User: How does this starting nanobody sit on its target, a bacterial sterol carrier protein?
Target: MDCRTLFTEMATRFDGTAAGDWQAVFLFLIDGSNGGEFVLRIGGGVCEVTEGRTDDATTTITTSDETWLGIVDGSVNPMTAFMTGKVKVAGNMGDVMKLQDPSLFRRD
Nanobody: DVQLVESGGGLVQAGGSLRLSCAASGFTFSKSFMYWGRQAPGKGREWVSGIEPFYGYTAYASSVKGRFTISRDNAKNTLYLQMNNLKPEDTALYYCVKLKMDGEYEVNGGSDFDYWGQGTQVTVSS

Predicted starting complex, target first:
């Protein structure tokens, strides 16, 4: 499974009503053969995913395809990944915390 | 202002237990990543354990895994560290640590972007 599918699925779980006026632009830099570069844009109650880079990202998340896949499927503890340096964040940590908020991104 | 006040340290014999507390104020504790760090005499700071606010995931340094348990009480704005089966090598000044909301974040290198408390001393005698 490649990361394009994972980000598309994450976007379908977004609750635009709960998000209110939240705006964020995430750039994900995922290395490895199943990785890529992805932009997650949040605004106007919508979460959109595009492939590629952008110069207007408010937050950049850097990790490996193995780490990101494991976080999404539950086999990797995201706290351990962050604490051991397998996930790096530049920008707004508050926005990164919102990515994990179940009121904004449903788990089912 | 972010304030982190640690307590519960002391002198204990090897094999004993201590429970550390960290009273937090000046930020939204219930939505914050929190962790414990420590600094042994003559050594650099190292992370010990962390807890994220949404799903309750915890992480532990390999040297303490299975012996230490991190927890939080959001109603009291308090972070805890239960330390069991203490060893002399656990002797250190223990710090409550909060991540900043912006900047570059990488815990393995001793980031300057974290907020640290004053520390509470734990001394484990043989």
């Amino acid at each position: 499974m490649d990361c394009r599918t994972l980000f598309t699925e994450m976007a379908t779980r977004f609750d635009g009503t709960a998000a209110g006026d939240w705006q964020a632009v995430f750039l994900f830099l995922i290395d490895g053969s199943n990785g890529g570069e992805f932009v997650l844009r949040i605004g106007g109650g919508v979460c959109e995913v595009t492939e590629g880079r952008t110069d207007d990202a408010t937050t950049t998340i850097t990790t490996s395809d193995e780490t990101w896949l494991g976080i999404v499927d539950g086999s990797v503890n995201p706290m351990t990944a962050f604490m051991t340096g397998k996930v790096k964040v530049a920008g707004n940590m508050g926005d990164v915390m919102k990515l994990q908020d179940p009121s904004l991104f449903r788990r089912d | 202002d972010v304030q982190l006040v640690e307590s519960g340290g002391g002198l204990v014999q090897a094999g004993g237990s201590l429970r550390l507390s960290c009273a937090a104020s000046g930020f939204t504790f219930s939505k914050s990543f929190m962790y414990w760090g420590r600094q042994a005499p003559g050594k650099g700071r190292e992370w010990v354990s962390g807890i994220e606010p949404f799903y309750g995931y915890t992480a532990y340094a390999s040297s303490v895994k299975g012996r230490f348990t991190i927890s939080r009480d959001n109603a009291k704005n308090t972070l805890y560290l239960q330390m069991n089966n203490l060893k002399p090598e656990d002797t250190a000044l223990y710090y409550c640590v909060k991540l900043k909301m912006d900047g570059e974040y990488e815990v393995n290198g001793g980031s300057d972007f974290d907020y640290w408390g004053q520390g509470t001393q734990v001394t484990v005698s043989s």

Model: All structures and outcomes here are computed, with no experimental check. Numbering is sequential along each chain, not an antibody scheme.

The binder covers a methionine-rich helical patch. Its F33, Y35, W47, L99 and V107 lie against a surface formed by target M79, F82, M83 and M97. CDR2 reaches target N77 and Q100, while CDR3 makes backbone hydrogen bonds with target V89, G91 and M93. This is the initial template, the best design so far, on which each step builds.

User: Binder F33 touches target M79 and M97, while binder Y105 contacts target F82, V89 and M93. How would binding shift with F33L/Y105F?

Model: It is predicted to stay about the same, so the template stands. L33 keeps both methionines, and F105 keeps target F82 and M93 but loses V89 and its backbone bond. Staying hydrophobic seems sufficient here.

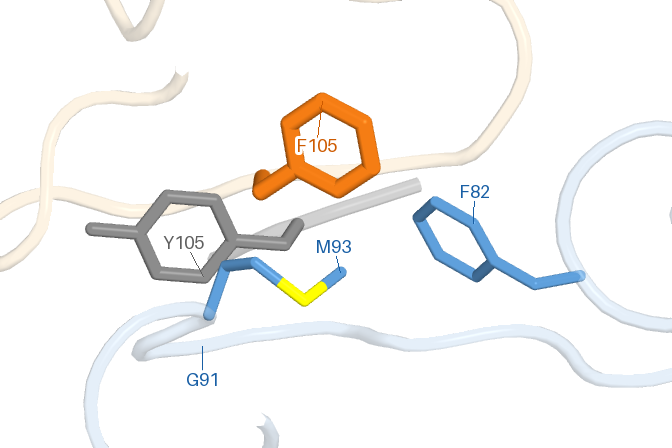
Y105F near target F82, G91 and M93, with the old side chain gray, the new orange and the target blue. Each close-up shows one of several predicted models, with close polar atoms joined by dashes; the text counts only contacts that most of the models share.

User: In CDR2, G50 grazes target M79 and E52 rests on it. Does G50E/E52M gain or lose affinity?

Model: It loses a great deal of predicted affinity, and no reliable pose emerges. Glutamate at 50 may force bulk and charge against a nonpolar surface, though E52M could contribute.

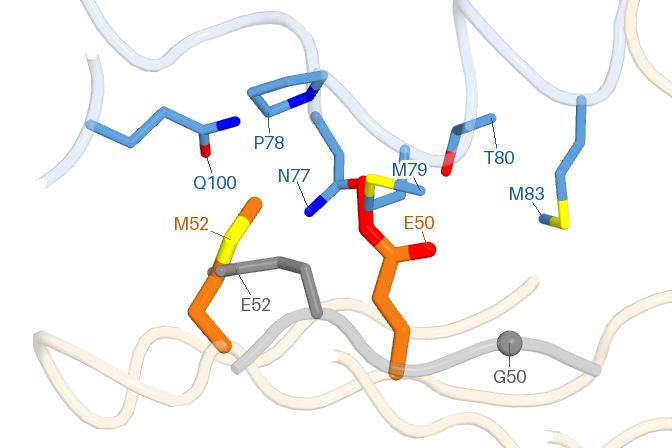
G50E/E52M near target M79, T80 and M83.

User: Binder K31 skims target M97, and binder L99 meets target F82. Would you expect K31G/L99W to loosen the hold?

Model: Yes, the modelled hold loosens, and the placement becomes uncertain. Tryptophan may be too large for leucine's space, but the substitutions aren't tested separately.

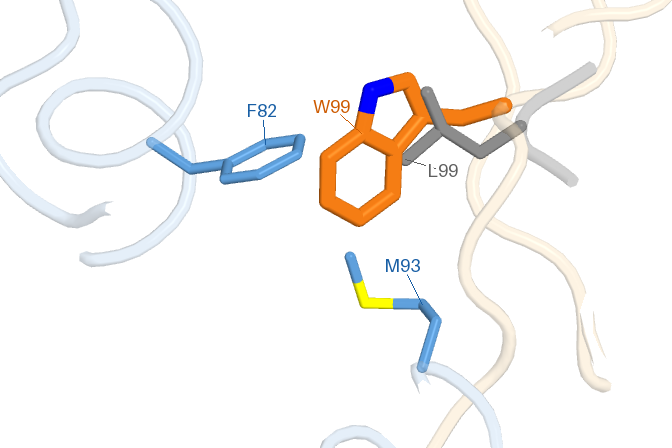
L99W on the template's pose, near target F82 and M93.

User: In CDR2, F54 contacts target M97 and D101, and Y57 target N77 and P78. Does F54G/Y57P hold on more tightly?

Model: Seemingly not; its predicted grip loosens, with no dependable pose. Two aromatic rings disappear, and glycine and proline could both reshape the loop.

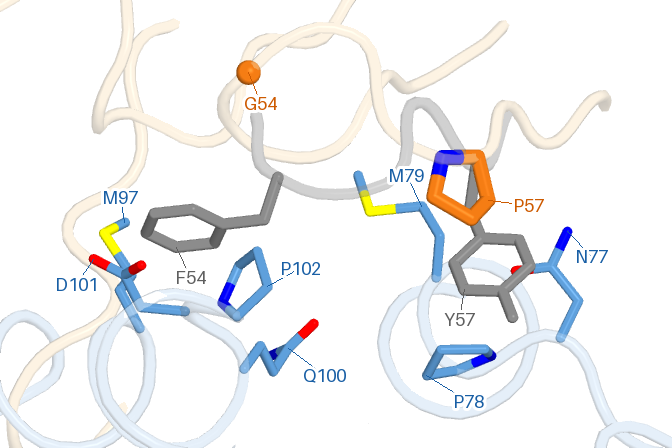
F54G/Y57P on the template's pose, near target N77, P78, M97 and D101.

User: Binder E104 lies against target A90, and binder K31 only brushes target M97. Does K31Y/E104M favour binding?

Model: It is predicted to disfavour binding. No trustworthy pose results, and the few original contacts don't explain why.

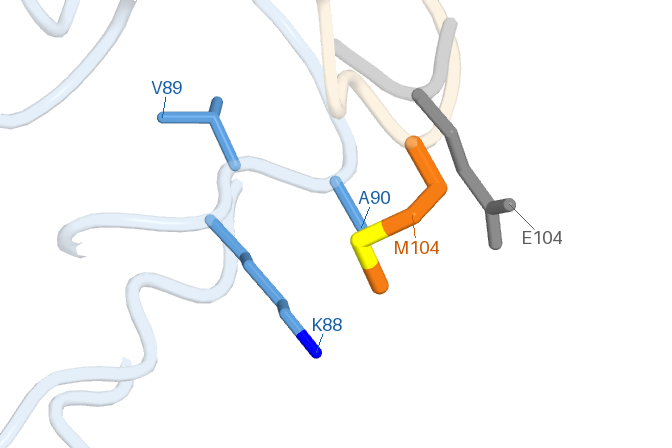
E104M beside target K88, V89 and A90.

User: Binder Y55 hydrogen-bonds to target Q100's backbone and touches target P102 and R107; binder Y57 covers target N77 and P78. How does Y55L/Y57M bind?

Model: More weakly than the template, by prediction, and without a settled pose. Leucine's side chain cannot hydrogen-bond, which may be part of the cost.

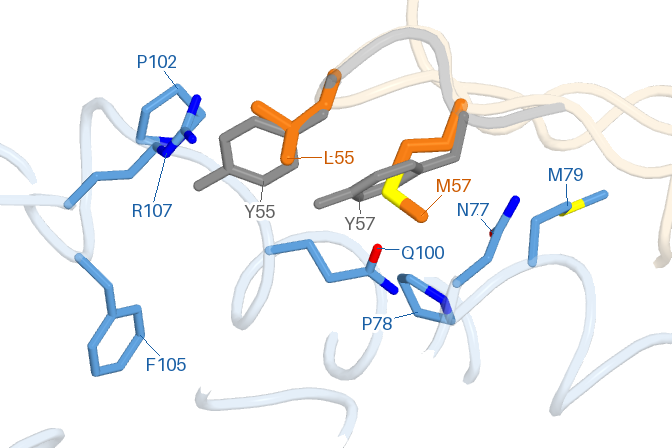
Y55L/Y57M on the template's pose, near target N77, P78, Q100 and P102.

User: In CDR3, D102 grazes target G91 and M93, and E104 touches target A90. How would binding shift with D102Y/E104W?

Model: It is expected to change little, so the template stays. Y102 settles against target G91 and N92, and W104 against target K88 and A90. This edge apparently accepts large rings without rewarding them.

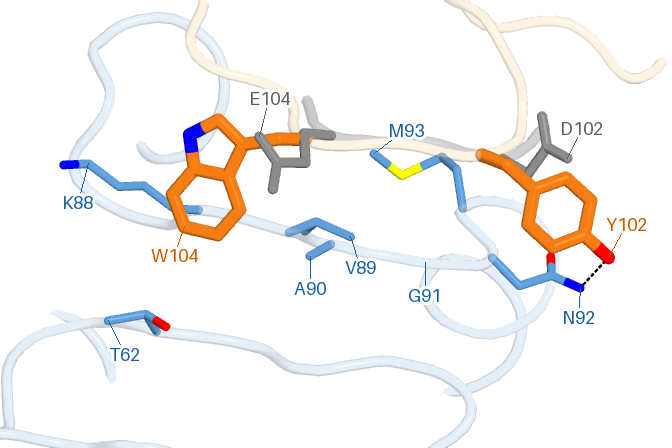
D102Y/E104W near target K88, A90, G91 and N92.

User: Binder Y55 bonds to target Q100, and binder Y105 sits on target F82, V89 and M93. Does Y55D/Y105W gain or lose affinity?

Model: It loses predicted affinity and has no convincing pose. Aspartate may be too short to replace tyrosine, or tryptophan too bulky where phenylalanine is tolerated.

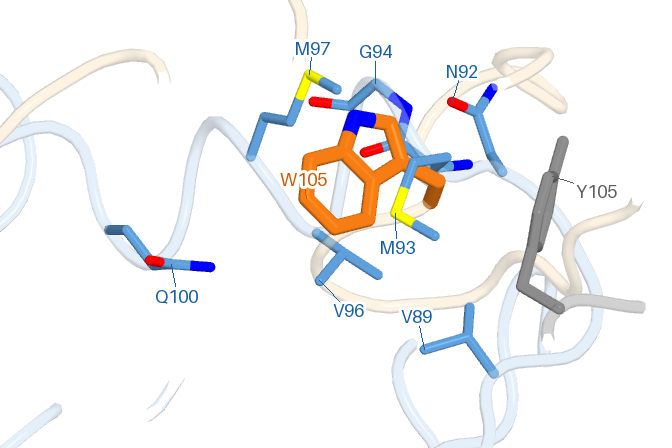
Y105W on the template's pose, near target V89, M93 and M97.

User: Binder G50 lies just beside target M79, and binder V107 contacts target F82 and M83. Would G50D/V107I loosen the hold?

Model: Yes, sharply in the prediction, with no reliable pose. Valine to isoleucine is conservative, and both acids at 50 accompany large losses, so I suspect G50D.

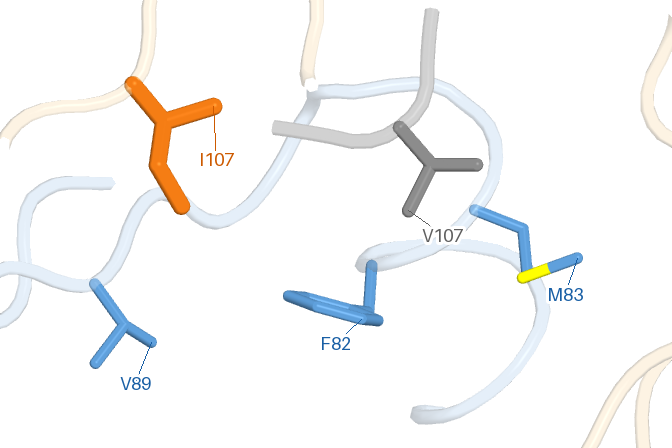
V107I on the template's pose, near target F82, M83 and V89.

User: Binder Y57 rests on target N77 and P78, while G109 in CDR3 has no steady contact. Does Y57N/G109P hold on more tightly?

Model: Seemingly yes, by a large predicted margin, and it becomes the template. The pose shifts: P109 sits on target F82 and M83, while N57 only brushes target M79 and Q100. Binder F33 gains target F82, and binder V107 forms a backbone bond with target V89. Proline plausibly adds nonpolar contact while stiffening CDR3, though its effect isn't isolated.

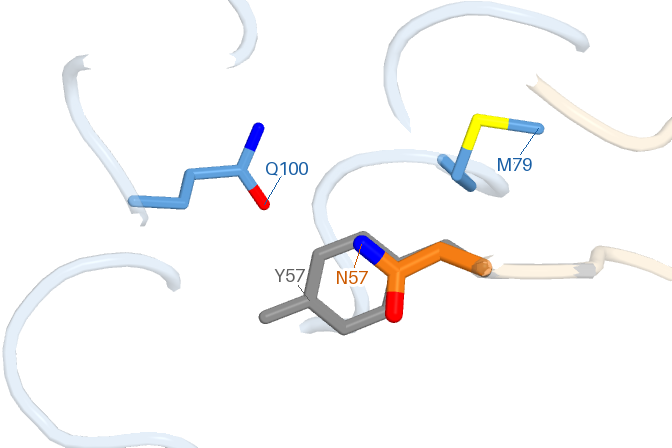
Y57N near target M79 and Q100, with the old binder overlaid on the new pose.

User: Binder T58 now grazes target N77 and M79, and binder P109 sits on target F82 and M83. Does T58S/P109K favour binding?

Model: It strongly disfavours predicted binding. S58 still skims target N77, but the pose moves, K109 goes to target A90, and binder V107 bonds to target G91 instead of V89. Charged lysine probably suits the hydrophobic patch poorly.

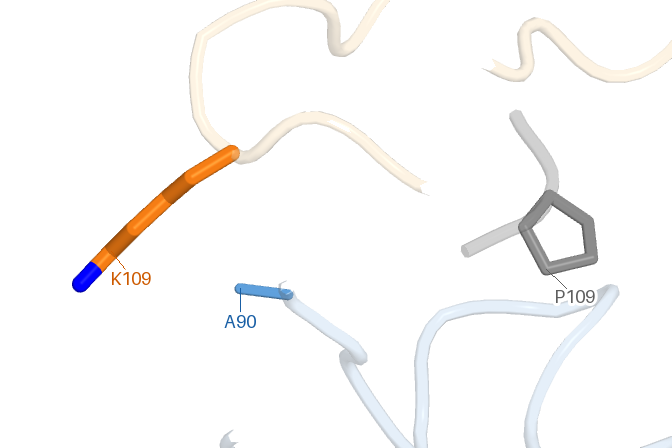
P109K near target A90, with the old binder overlaid on the new pose.

User: Binder E106 lightly touches target K88, V89 and A90, and binder P109 covers target F82 and M83. How does E106P/P109E bind?

Model: Far more weakly, the prediction says. In a shifted pose, P106 meets target F82, V89 and M93, but E109 has no steady partner. Binder F33 and A59 leave target M79, and the backbone bond to target V89 breaks. A proline elsewhere apparently cannot replace P109.

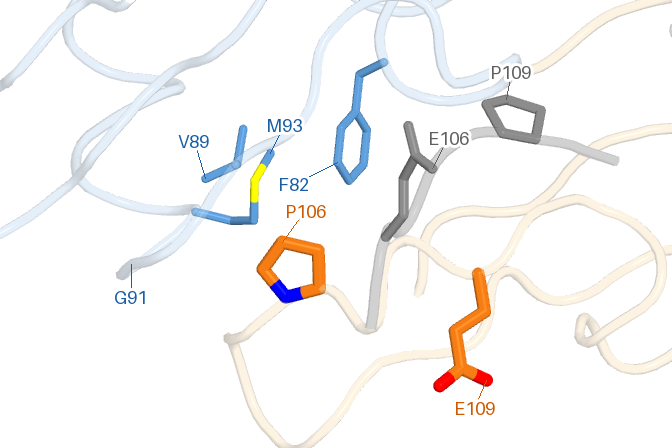
E106P/P109E near target F82, V89 and M93, with the old binder overlaid on the new pose.

User: Binder K31 now has no steady contact, and binder E52 lies on target M79 and M97. How would binding shift with K31D/E52Y?

Model: It is predicted to strengthen, making this the template. Y52 keeps both methionines and hydrogen-bonds to target Q100, while binder P53 and M101 gain target M97. A ring with a polar tip seems well matched to methionines beside a glutamine. D31 hardly reaches target M97, so Y52 is the likelier cause.

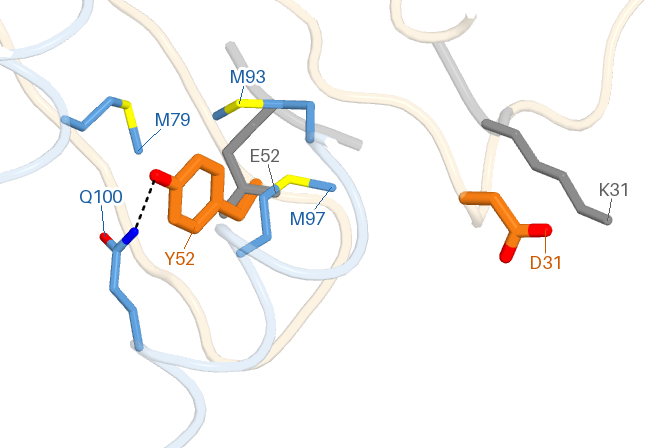
K31D/E52Y near target M79, M97 and Q100.

User: Binder Y35 touches target M83, as does binder P109, which also meets target F82. Does Y35W/P109Q gain or lose affinity?

Model: It loses heavily in predicted affinity. W35 keeps target M83, but Q109 finds no lasting contact, and the backbone bond to target V89 passes from binder V107 to Y105. Proline may be keeping CDR3 in register.

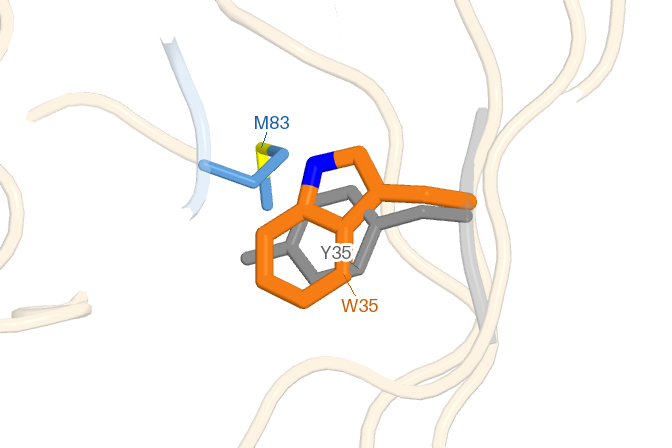
Y35W beside target M83.

User: Binder F33 now spans target M79, F82, M83, M93 and M97, and binder A59 touches target M79. Would F33L/A59T loosen the hold?

Model: Yes, the computed hold loosens. T59 adds a hydrogen bond to target T80, but L33 retains only the M79 and M97 contacts. Leucine's earlier tolerance may reflect a pose in which phenylalanine reaches less of the patch.

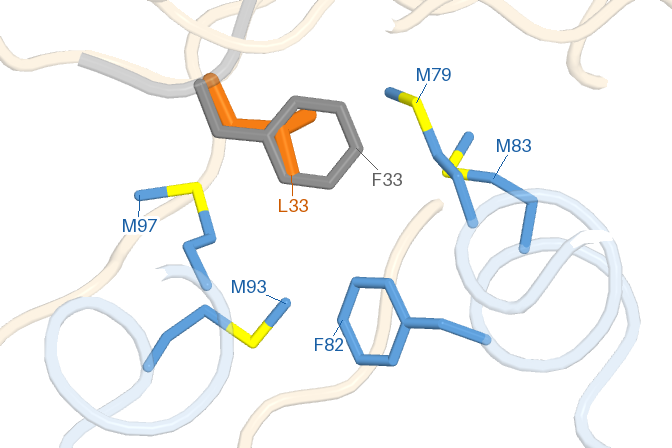
F33L near target M79, F82, M83, M93 and M97.

User: Binder Y105 now only skims target V89, A90 and G91, while binder P109 rests on target F82 and M83. Does Y105W/P109G hold on more tightly?

Model: Seemingly not; its predicted grip is far looser, and its placement uncertain. Glycine gives up proline's contact and rigidity, though W105 also appears in an earlier loss and may share responsibility.

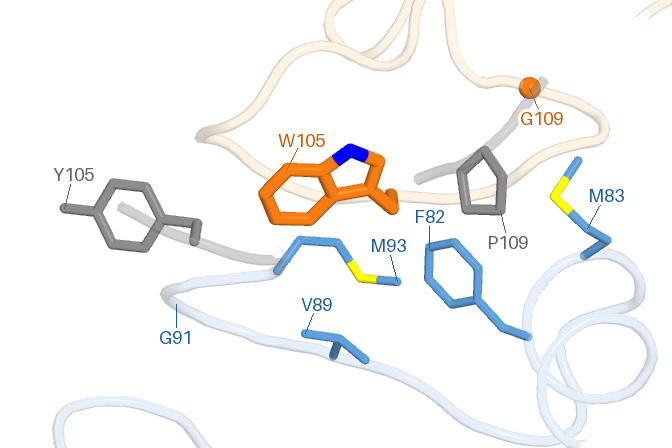
Y105W/P109G on the template's pose, near target F82, M83 and V89.

User: Binder N57 brushes target M79 and Q100, and binder N108 has no steady contact. Does N57Y/N108K favour binding?

Model: It favours predicted binding and becomes the template. The restored Y57 lies against target Q100 and hydrogen-bonds to its backbone, probably thanks to its longer reach. Binder G103 gains a backbone bond with target G91, while K108 makes no lasting contact. This hints that the Y57N/G109P gain owes more to proline.

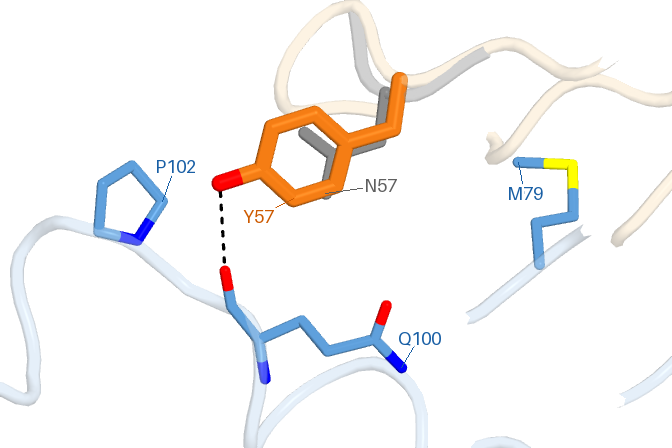
N57Y near target M79, Q100 and P102.

User: Binder F33 covers the methionine patch and target F82, and binder V107 touches and backbone-bonds to target V89. How does F33W/V107E bind?

Model: Much more weakly than the template, as modelled. W33 keeps most contacts but loses target M83, E107 disengages, and binder Y57 loses its bond to target Q100. Glutamate probably fits badly beside nonpolar target V89, and the larger ring may disturb CDR2.

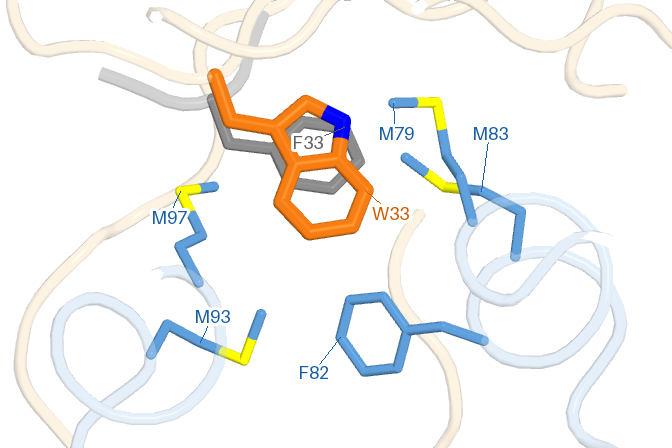
F33W near target M79, F82, M83, M93 and M97.

User: Binder D31 grazes target M97, and binder Y105 grazes target A90. How would binding shift with D31I/Y105E?

Model: It is predicted to weaken greatly. Both new residues remain marginal contacts, while binder Y55 loses its hydrogen bond to target D101 and binder W47 leaves target T84. These changes don't readily explain so large a drop.

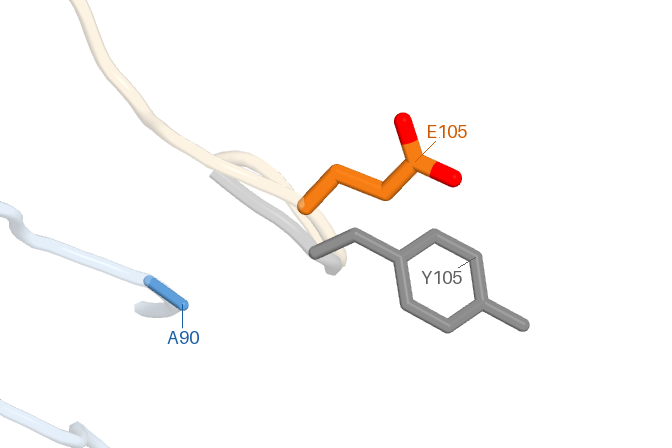
Y105E beside target A90.

User: Which design comes out best overall?

Model: The template carrying K31D/E52Y/N108K/G109P, with Y57 restored. Its modelled interface is confident, and its predicted binding far exceeds the start's.
Final sequence: DVQLVESGGGLVQAGGSLRLSCAASGFTFSDSFMYWGRQAPGKGREWVSGIYPFYGYTAYASSVKGRFTISRDNAKNTLYLQMNNLKPEDTALYYCVKLKMDGEYEVKPGSDFDYWGQGTQVTVSS

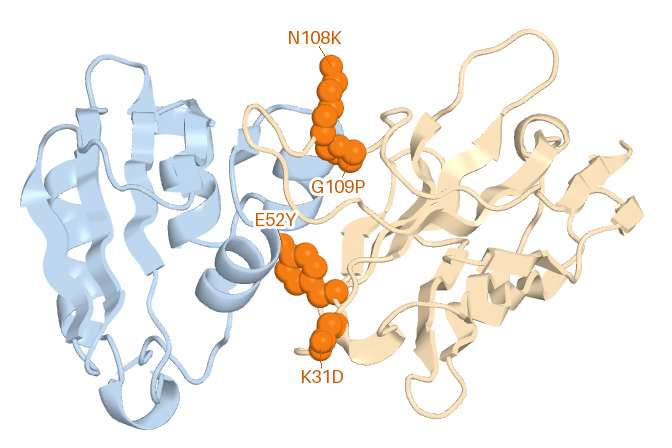
The final complex, with the target pale blue, the binder pale orange and side chains differing from the start as orange spheres.

User: What does this target want from a binder?

Model: The predictions favour nonpolar cover over target M79, F82, M83, M93 and M97. Binder F33 is central, supported by aromatic Y35 and W47 and aliphatic L99 and M101, with compact, rigid P109 on target F82 and M83.

At the polar rim, they favour tyrosines that both pack and hydrogen-bond: binder Y52 and Y57 to target Q100, and binder Y55 to target D101. In CDR3, binder M101, G103 and V107 make backbone bonds with target M93, G91 and V89, and a small hydrophobic side chain seems to suit 107.

They argue against acids at binder 50, 105 or 107, replacing P109, and tryptophan at 33, 35, 99 or 105. Extra rings at 102 and 104 bring no predicted benefit. Because every step pairs substitutions, each single-position preference remains an inference.